The target is an oxidoreductase-like domain-containing protein from Betaproteobacteria.

Target sequence: MPAVTEPLLADLPAARATFDALQRRARDAGVVLRAPPPEPVGCCGRGCNGCVWEGFYAAATWWRDDALQQLDG

Starting antibody Fv, numbered sequentially along each chain: VH: EVQLVESGAEVKKPGSSVKVSCKASGGTFIYSVISWVRQAPGQGLEWMGRIVVVLDLARYAQKFQGRVTITADESTSTAYMELSSLRSEDTAVYYCARVPLGHTRRGMEYWGQGTTVTVSS VL: QSALTQPASVSGSLGQSVTISCTGTSSNVGGYGGWSWYQQHPGKAPNLMIYDSNRASGVSNRFSGSKSGNTASLTISGLQAEDEADYYCSSMTRNGLRVFGGGTKLTVL

Every structure and outcome here is a computed prediction rather than a measurement.

The first mutant combines heavy-chain V52->Y and R105->I. In the starting design, our initial baseline, the valine rests against target W62 and the arginine only grazes target V4. The pair is predicted to diminish binding and is dropped. The antibody can no longer be placed reliably on the target. Tyrosine may be too bulky beside W62, though losing the arginine could also matter.

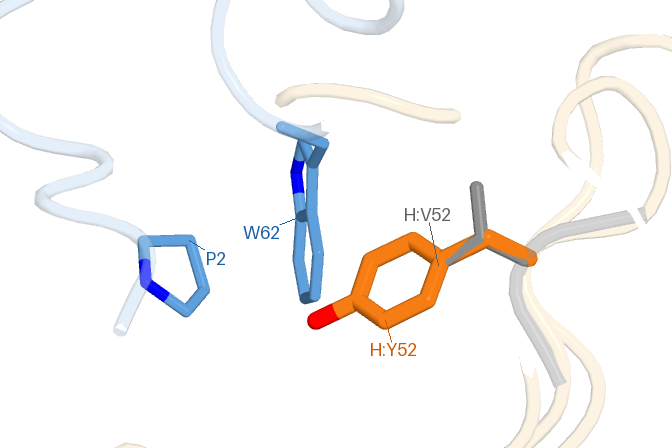
Heavy-chain V52->Y near target P2 and W62, with the old side chain in gray, the new one in orange and target residues in blue. Dashes in these pictures mark polar contacts in a single prediction; the text follows the consensus of the predictions, so the two can differ.

Next come heavy-chain L57->W and light-chain N95->F. The leucine lies against target R34 and D66, while the asparagine has no consistent partner. Predicted affinity is about the same, so the baseline stays. The tryptophan adds target W62 to the leucine's contacts, and the phenylalanine finds no steady partner. However, heavy-chain R50 loses W62 and heavy-chain L55 loses its backbone hydrogen bond to R34, so gains and losses may cancel.

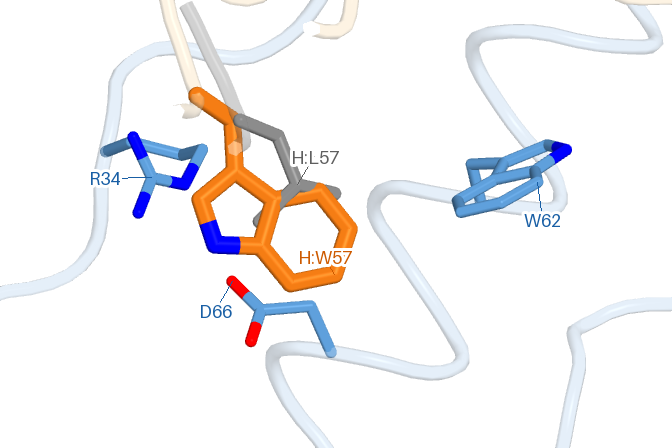
Heavy-chain L57->W beside target R34, W62 and D66.

Heavy-chain Y31->H and D56->N alter a tyrosine that covers target V52, G55 and F56, and an aspartate with a backbone hydrogen bond to target R34. This mutant is inferior by the score, and its binding position is uncertain. The smaller, more polar histidine may cover that nonpolar patch poorly, but the two mutations cannot be judged separately.

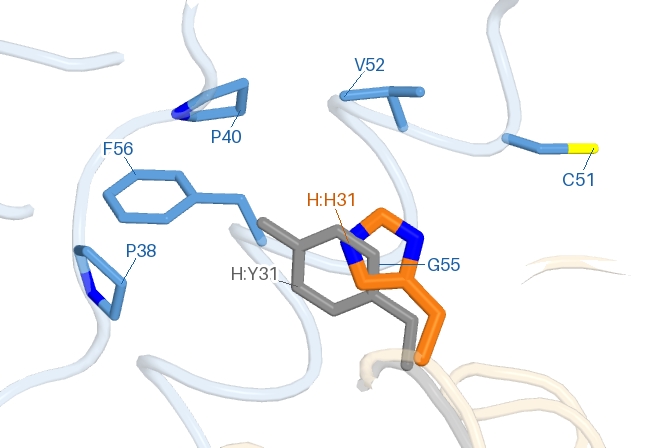
Heavy-chain Y31->H among target residues including V52, G55 and F56.

Another mutant pairs heavy-chain T28->I with R50->Y. The threonine makes no lasting contact, and the arginine leans on target W62. Predicted affinity increases, and both mutations enter the baseline. The isoleucine reaches target C51 and V52, the tyrosine meets target M1 and W62, and heavy-chain V33 also settles against W62. Extra nonpolar contact is a plausible reason, although either mutation could be responsible.

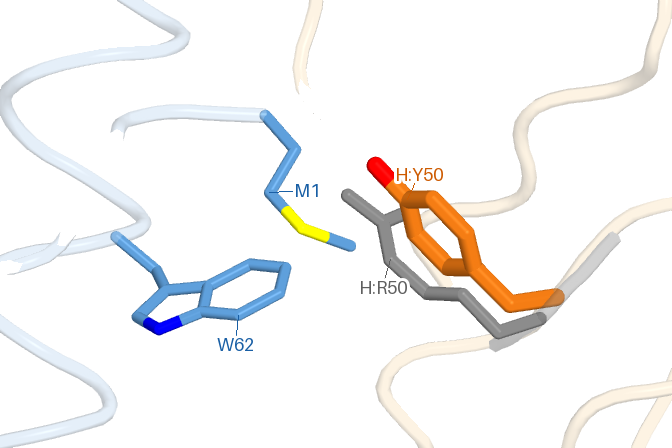
Heavy-chain R50->Y with target M1 and W62.

Heavy-chain Y31->G, on its own, removes the ring lying across target V52, G55 and F56. It is expected to hurt badly and is not kept. No dependable model of the complex emerges. The likely explanation is that the ring is an anchor: target G55 has no side chain, leaving a flat spot on the helix that an aromatic group can cover and another glycine cannot.

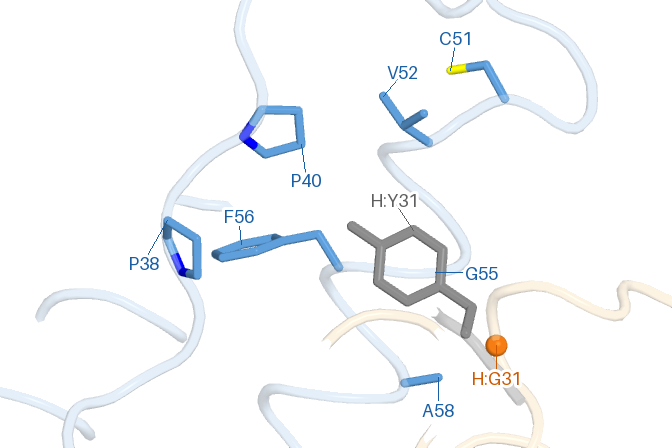
Heavy-chain Y31->G and the target surface around V52, G55 and F56.

Light-chain G96->K puts a long, positively charged side chain where glycine only brushes target M1. The mutation is predicted to boost binding and joins the baseline. The lysine lies along target W62 and forms a salt bridge with target D65. Both parts of the side chain seem useful, with the hydrocarbon stem suiting the tryptophan ring and the charged tip suiting the aspartate.

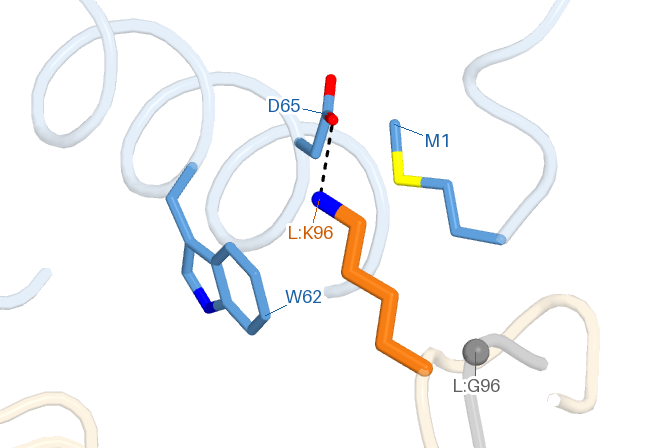
Light-chain G96->K near target M1, W62 and D65.

Also in the light chain, Y32->I and R94->Q replace a tyrosine with no regular target contact and an arginine that touches target P2. Predicted binding hardly changes, and neither is carried forward. The isoleucine picks up target V4, while the glutamine lets go of P2. This looks like an even trade along the target's N-terminal stretch.

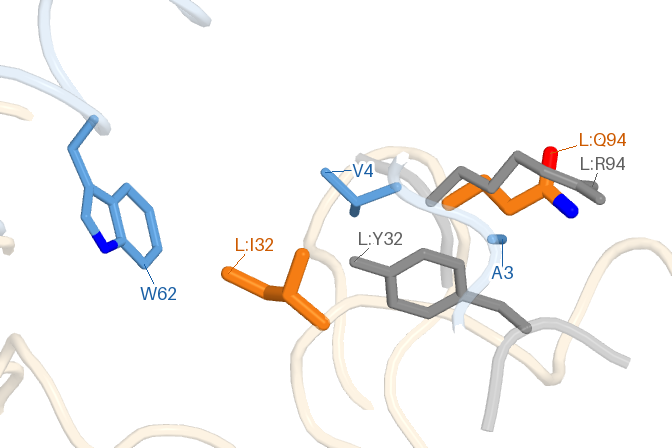
Light-chain Y32->I and R94->Q with target A3, V4 and W62.

Heavy-chain Y50->R restores the starting residue where tyrosine now contacts target W62. The two versions are about level by the score, so the baseline keeps tyrosine. Arginine contacts W62 too, perhaps because its flat guanidinium group can lie against tryptophan much as a ring does. In this background, the tyrosine appears to offer no special advantage.

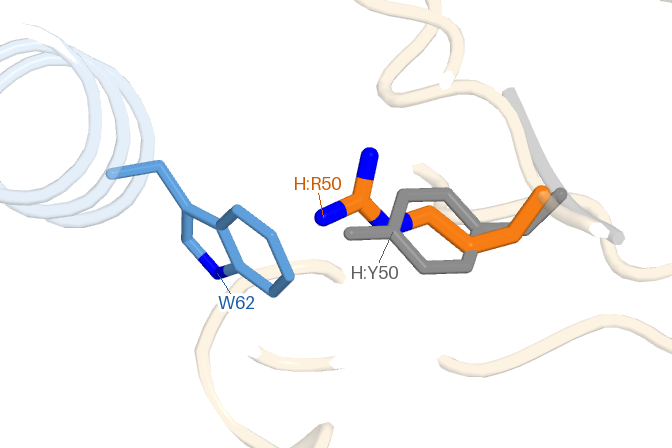
Heavy-chain Y50->R next to target W62.

Heavy-chain L55->V comes together with light-chain R94->Y. The leucine nestles among target P37, W62 and W63 and makes a backbone hydrogen bond to target R34; the arginine touches target P2. Predicted affinity decreases sharply, and the baseline stands. The mutant has no trustworthy docked arrangement. Since an earlier mutant tolerated replacing light-chain R94, suspicion falls on the valine, which may be too short for this hydrophobic nook, though the new tyrosine is not cleared.

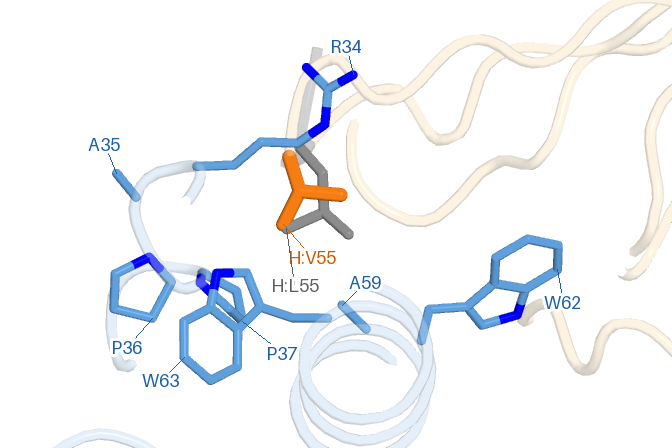
Heavy-chain L55->V amid target residues including R34, P37, W62 and W63.

With heavy-chain I28->N, a polar amide replaces the isoleucine resting on target V52. The mutation is expected to make little difference, and isoleucine stays. The asparagine holds no steady contact, suggesting that this bit of packing is dispensable. Heavy-chain I28 and Y50 have now each been replaced at little cost, so their earlier joint gain cannot be assigned to either one.

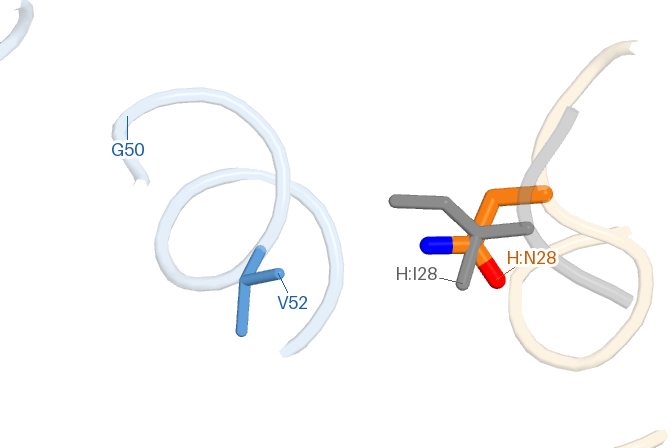
Heavy-chain I28->N near target G50 and V52.

Heavy-chain L57->Y and L101->H change two leucines, the first against target R34 and D66, the second against target A58, A59 and W62. The result is far inferior by the score and is set aside. Its placement is too uncertain to read contacts from. An earlier mutant accommodated tryptophan at heavy-chain position 57, so the likelier problem is polar histidine facing two alanines and a tryptophan.

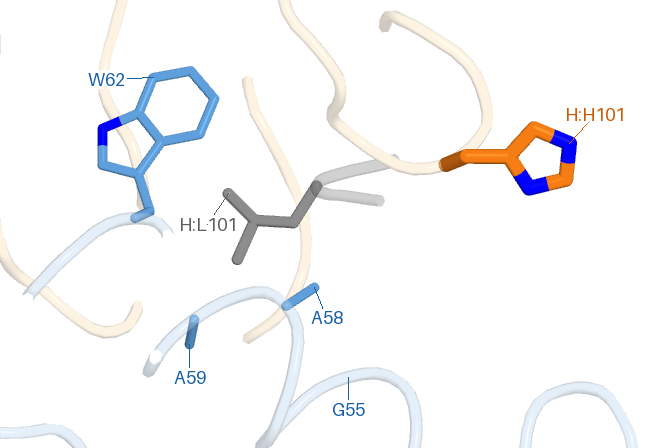
Heavy-chain L101->H with target G55, A58, A59 and W62.

Now consider heavy-chain L55->D with G102->Q. The leucine occupies its nook between target P37, W62 and W63, and the glycine skims target A58. Together the mutations are predicted to diminish binding, leaving the baseline unchanged. The aspartate gives up the nook for a salt bridge with target R34, while the glutamine only grazes target E54 and A58.

Other contacts shift as well. Heavy-chain D56 loses its hydrogen bond to R34, light-chain Y32 reaches W62, and light-chain K96 moves its salt bridge from target D65 to D66. The new interactions apparently cannot make up for the lost ones, notably the leucine's hydrophobic fit.

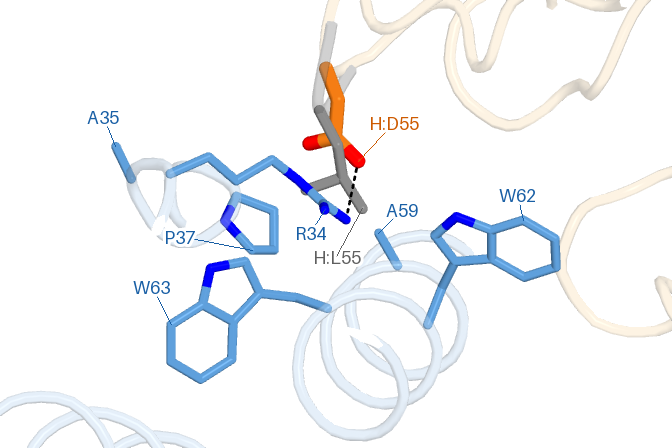
Heavy-chain L55->D and nearby target residues, including R34, P37, W62 and W63.

Heavy-chain V54->K lengthens a side chain that sits just within reach of target P37, P38 and A59. Predicted affinity decreases, so valine is retained. The lysine makes fuller contact with P38 and A59, while heavy-chain I28 slips off target V52. These contacts do not readily explain the result, since the one lost seemed dispensable earlier. Placing a charge against a nonpolar surface may be the real cost.

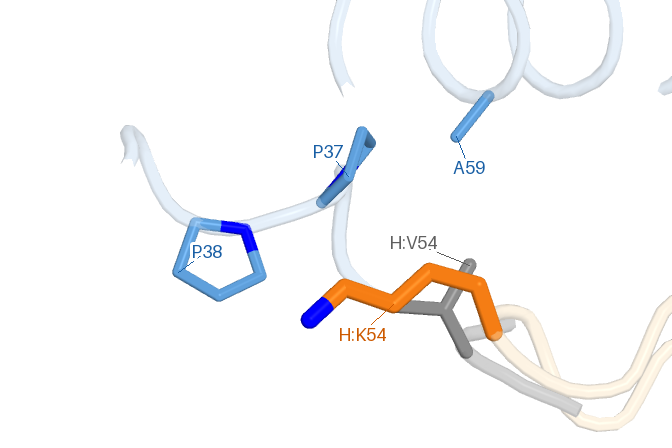
Heavy-chain V54->K beside target P37, P38 and A59.

Heavy-chain I28->R and L101->Y enlarge the isoleucine on target V52 and the leucine on target A58, A59 and W62. The combination is expected to hurt and is not adopted. The arginine still touches V52, but the tyrosine contacts target C51 and G55 instead of the leucine's partners. As with histidine, a ring here may fit the helix face less well than leucine, although neither was tested alone.

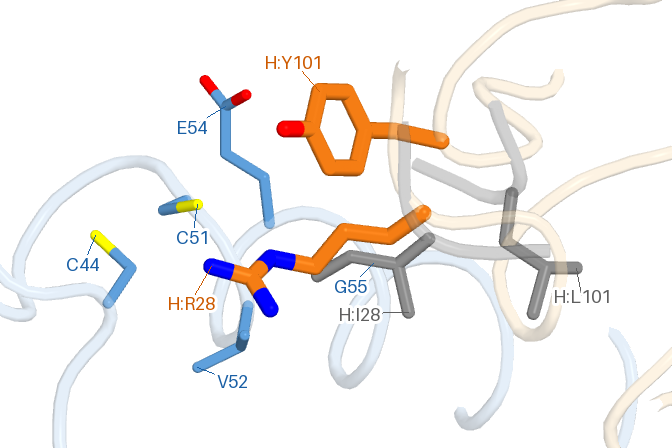
Heavy-chain L101->Y and I28->R with target residues including C51, V52, E54 and G55.

Heavy-chain G102->A and T104->A place two alanines in CDR-H3, where the glycine lightly touches target A58 and the threonine sits against target W62. This mutant is superior by the score and becomes the baseline. Heavy-chain A102 now contacts target E54, and heavy-chain A104 keeps W62. Replacing glycine may stiffen the loop, and shedding a hydroxyl may suit the tryptophan surface, but the credit belongs to the pair.

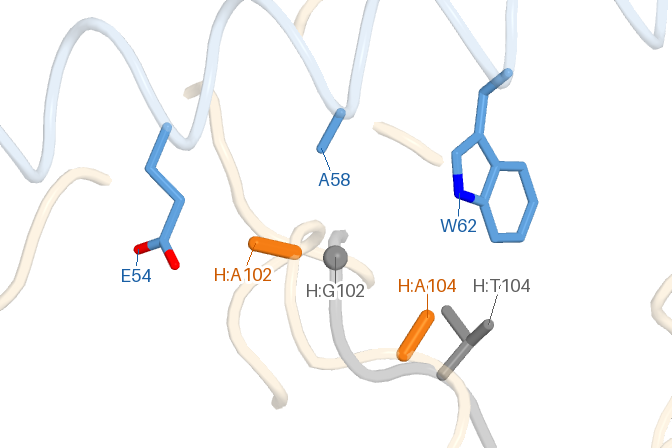
Heavy-chain G102->A and T104->A near target E54, A58 and W62.

The best design overall carries heavy-chain T28->I, R50->Y, G102->A and T104->A, plus light-chain G96->K. It is far superior to the start by the score, and its interface is predicted with confidence.

Final sequence: VH: EVQLVESGAEVKKPGSSVKVSCKASGGIFIYSVISWVRQAPGQGLEWMGYIVVVLDLARYAQKFQGRVTITADESTSTAYMELSSLRSEDTAVYYCARVPLAHARRGMEYWGQGTTVTVSS VL: QSALTQPASVSGSLGQSVTISCTGTSSNVGGYGGWSWYQQHPGKAPNLMIYDSNRASGVSNRFSGSKSGNTASLTISGLQAEDEADYYCSSMTRNKLRVFGGGTKLTVL

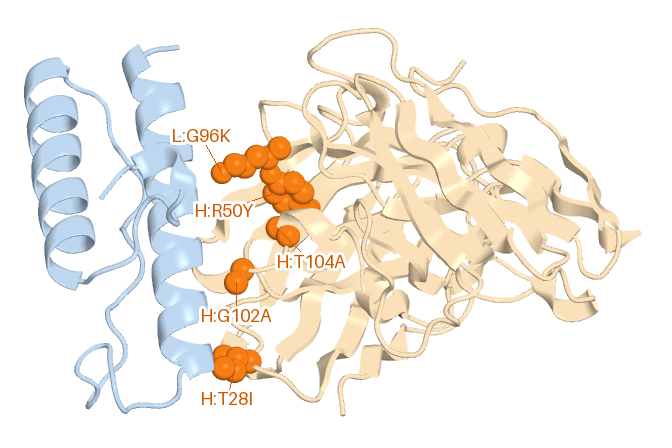
The whole final complex, with the target in pale blue, the antibody in pale orange and side chains that differ from the start as orange spheres.

For this target, the predictions favor a binder that surrounds W62 with snug, mostly nonpolar surfaces. Heavy-chain Y50, V52, L55, L101 and A104 all touch it, as does light-chain K96. Leucine is favored at heavy-chain 55, among target P37, W62 and W63, and at heavy-chain 101, over target A58 and A59. A second patch, target V52, G55 and F56, appears to need a broad ring such as heavy-chain Y31. Small alanines are favored as a pair at heavy-chain 102 and 104.

Charge fits best where it meets a partner without sacrificing packing: light-chain K96 pairs with target D65, and heavy-chain R59 with target D66. Backbone hydrogen bonds from heavy-chain L55 and D56 to target R34 complete the modelled interface. Heavy-chain positions 28, 50 and 57 allow some variety.

The predictions argue against stripping the ring from heavy-chain Y31 or putting lysine at heavy-chain 54. With less certainty, because those mutations came in pairs, they also disfavor shortening or charging heavy-chain L55 and placing rings at heavy-chain 52 or 101.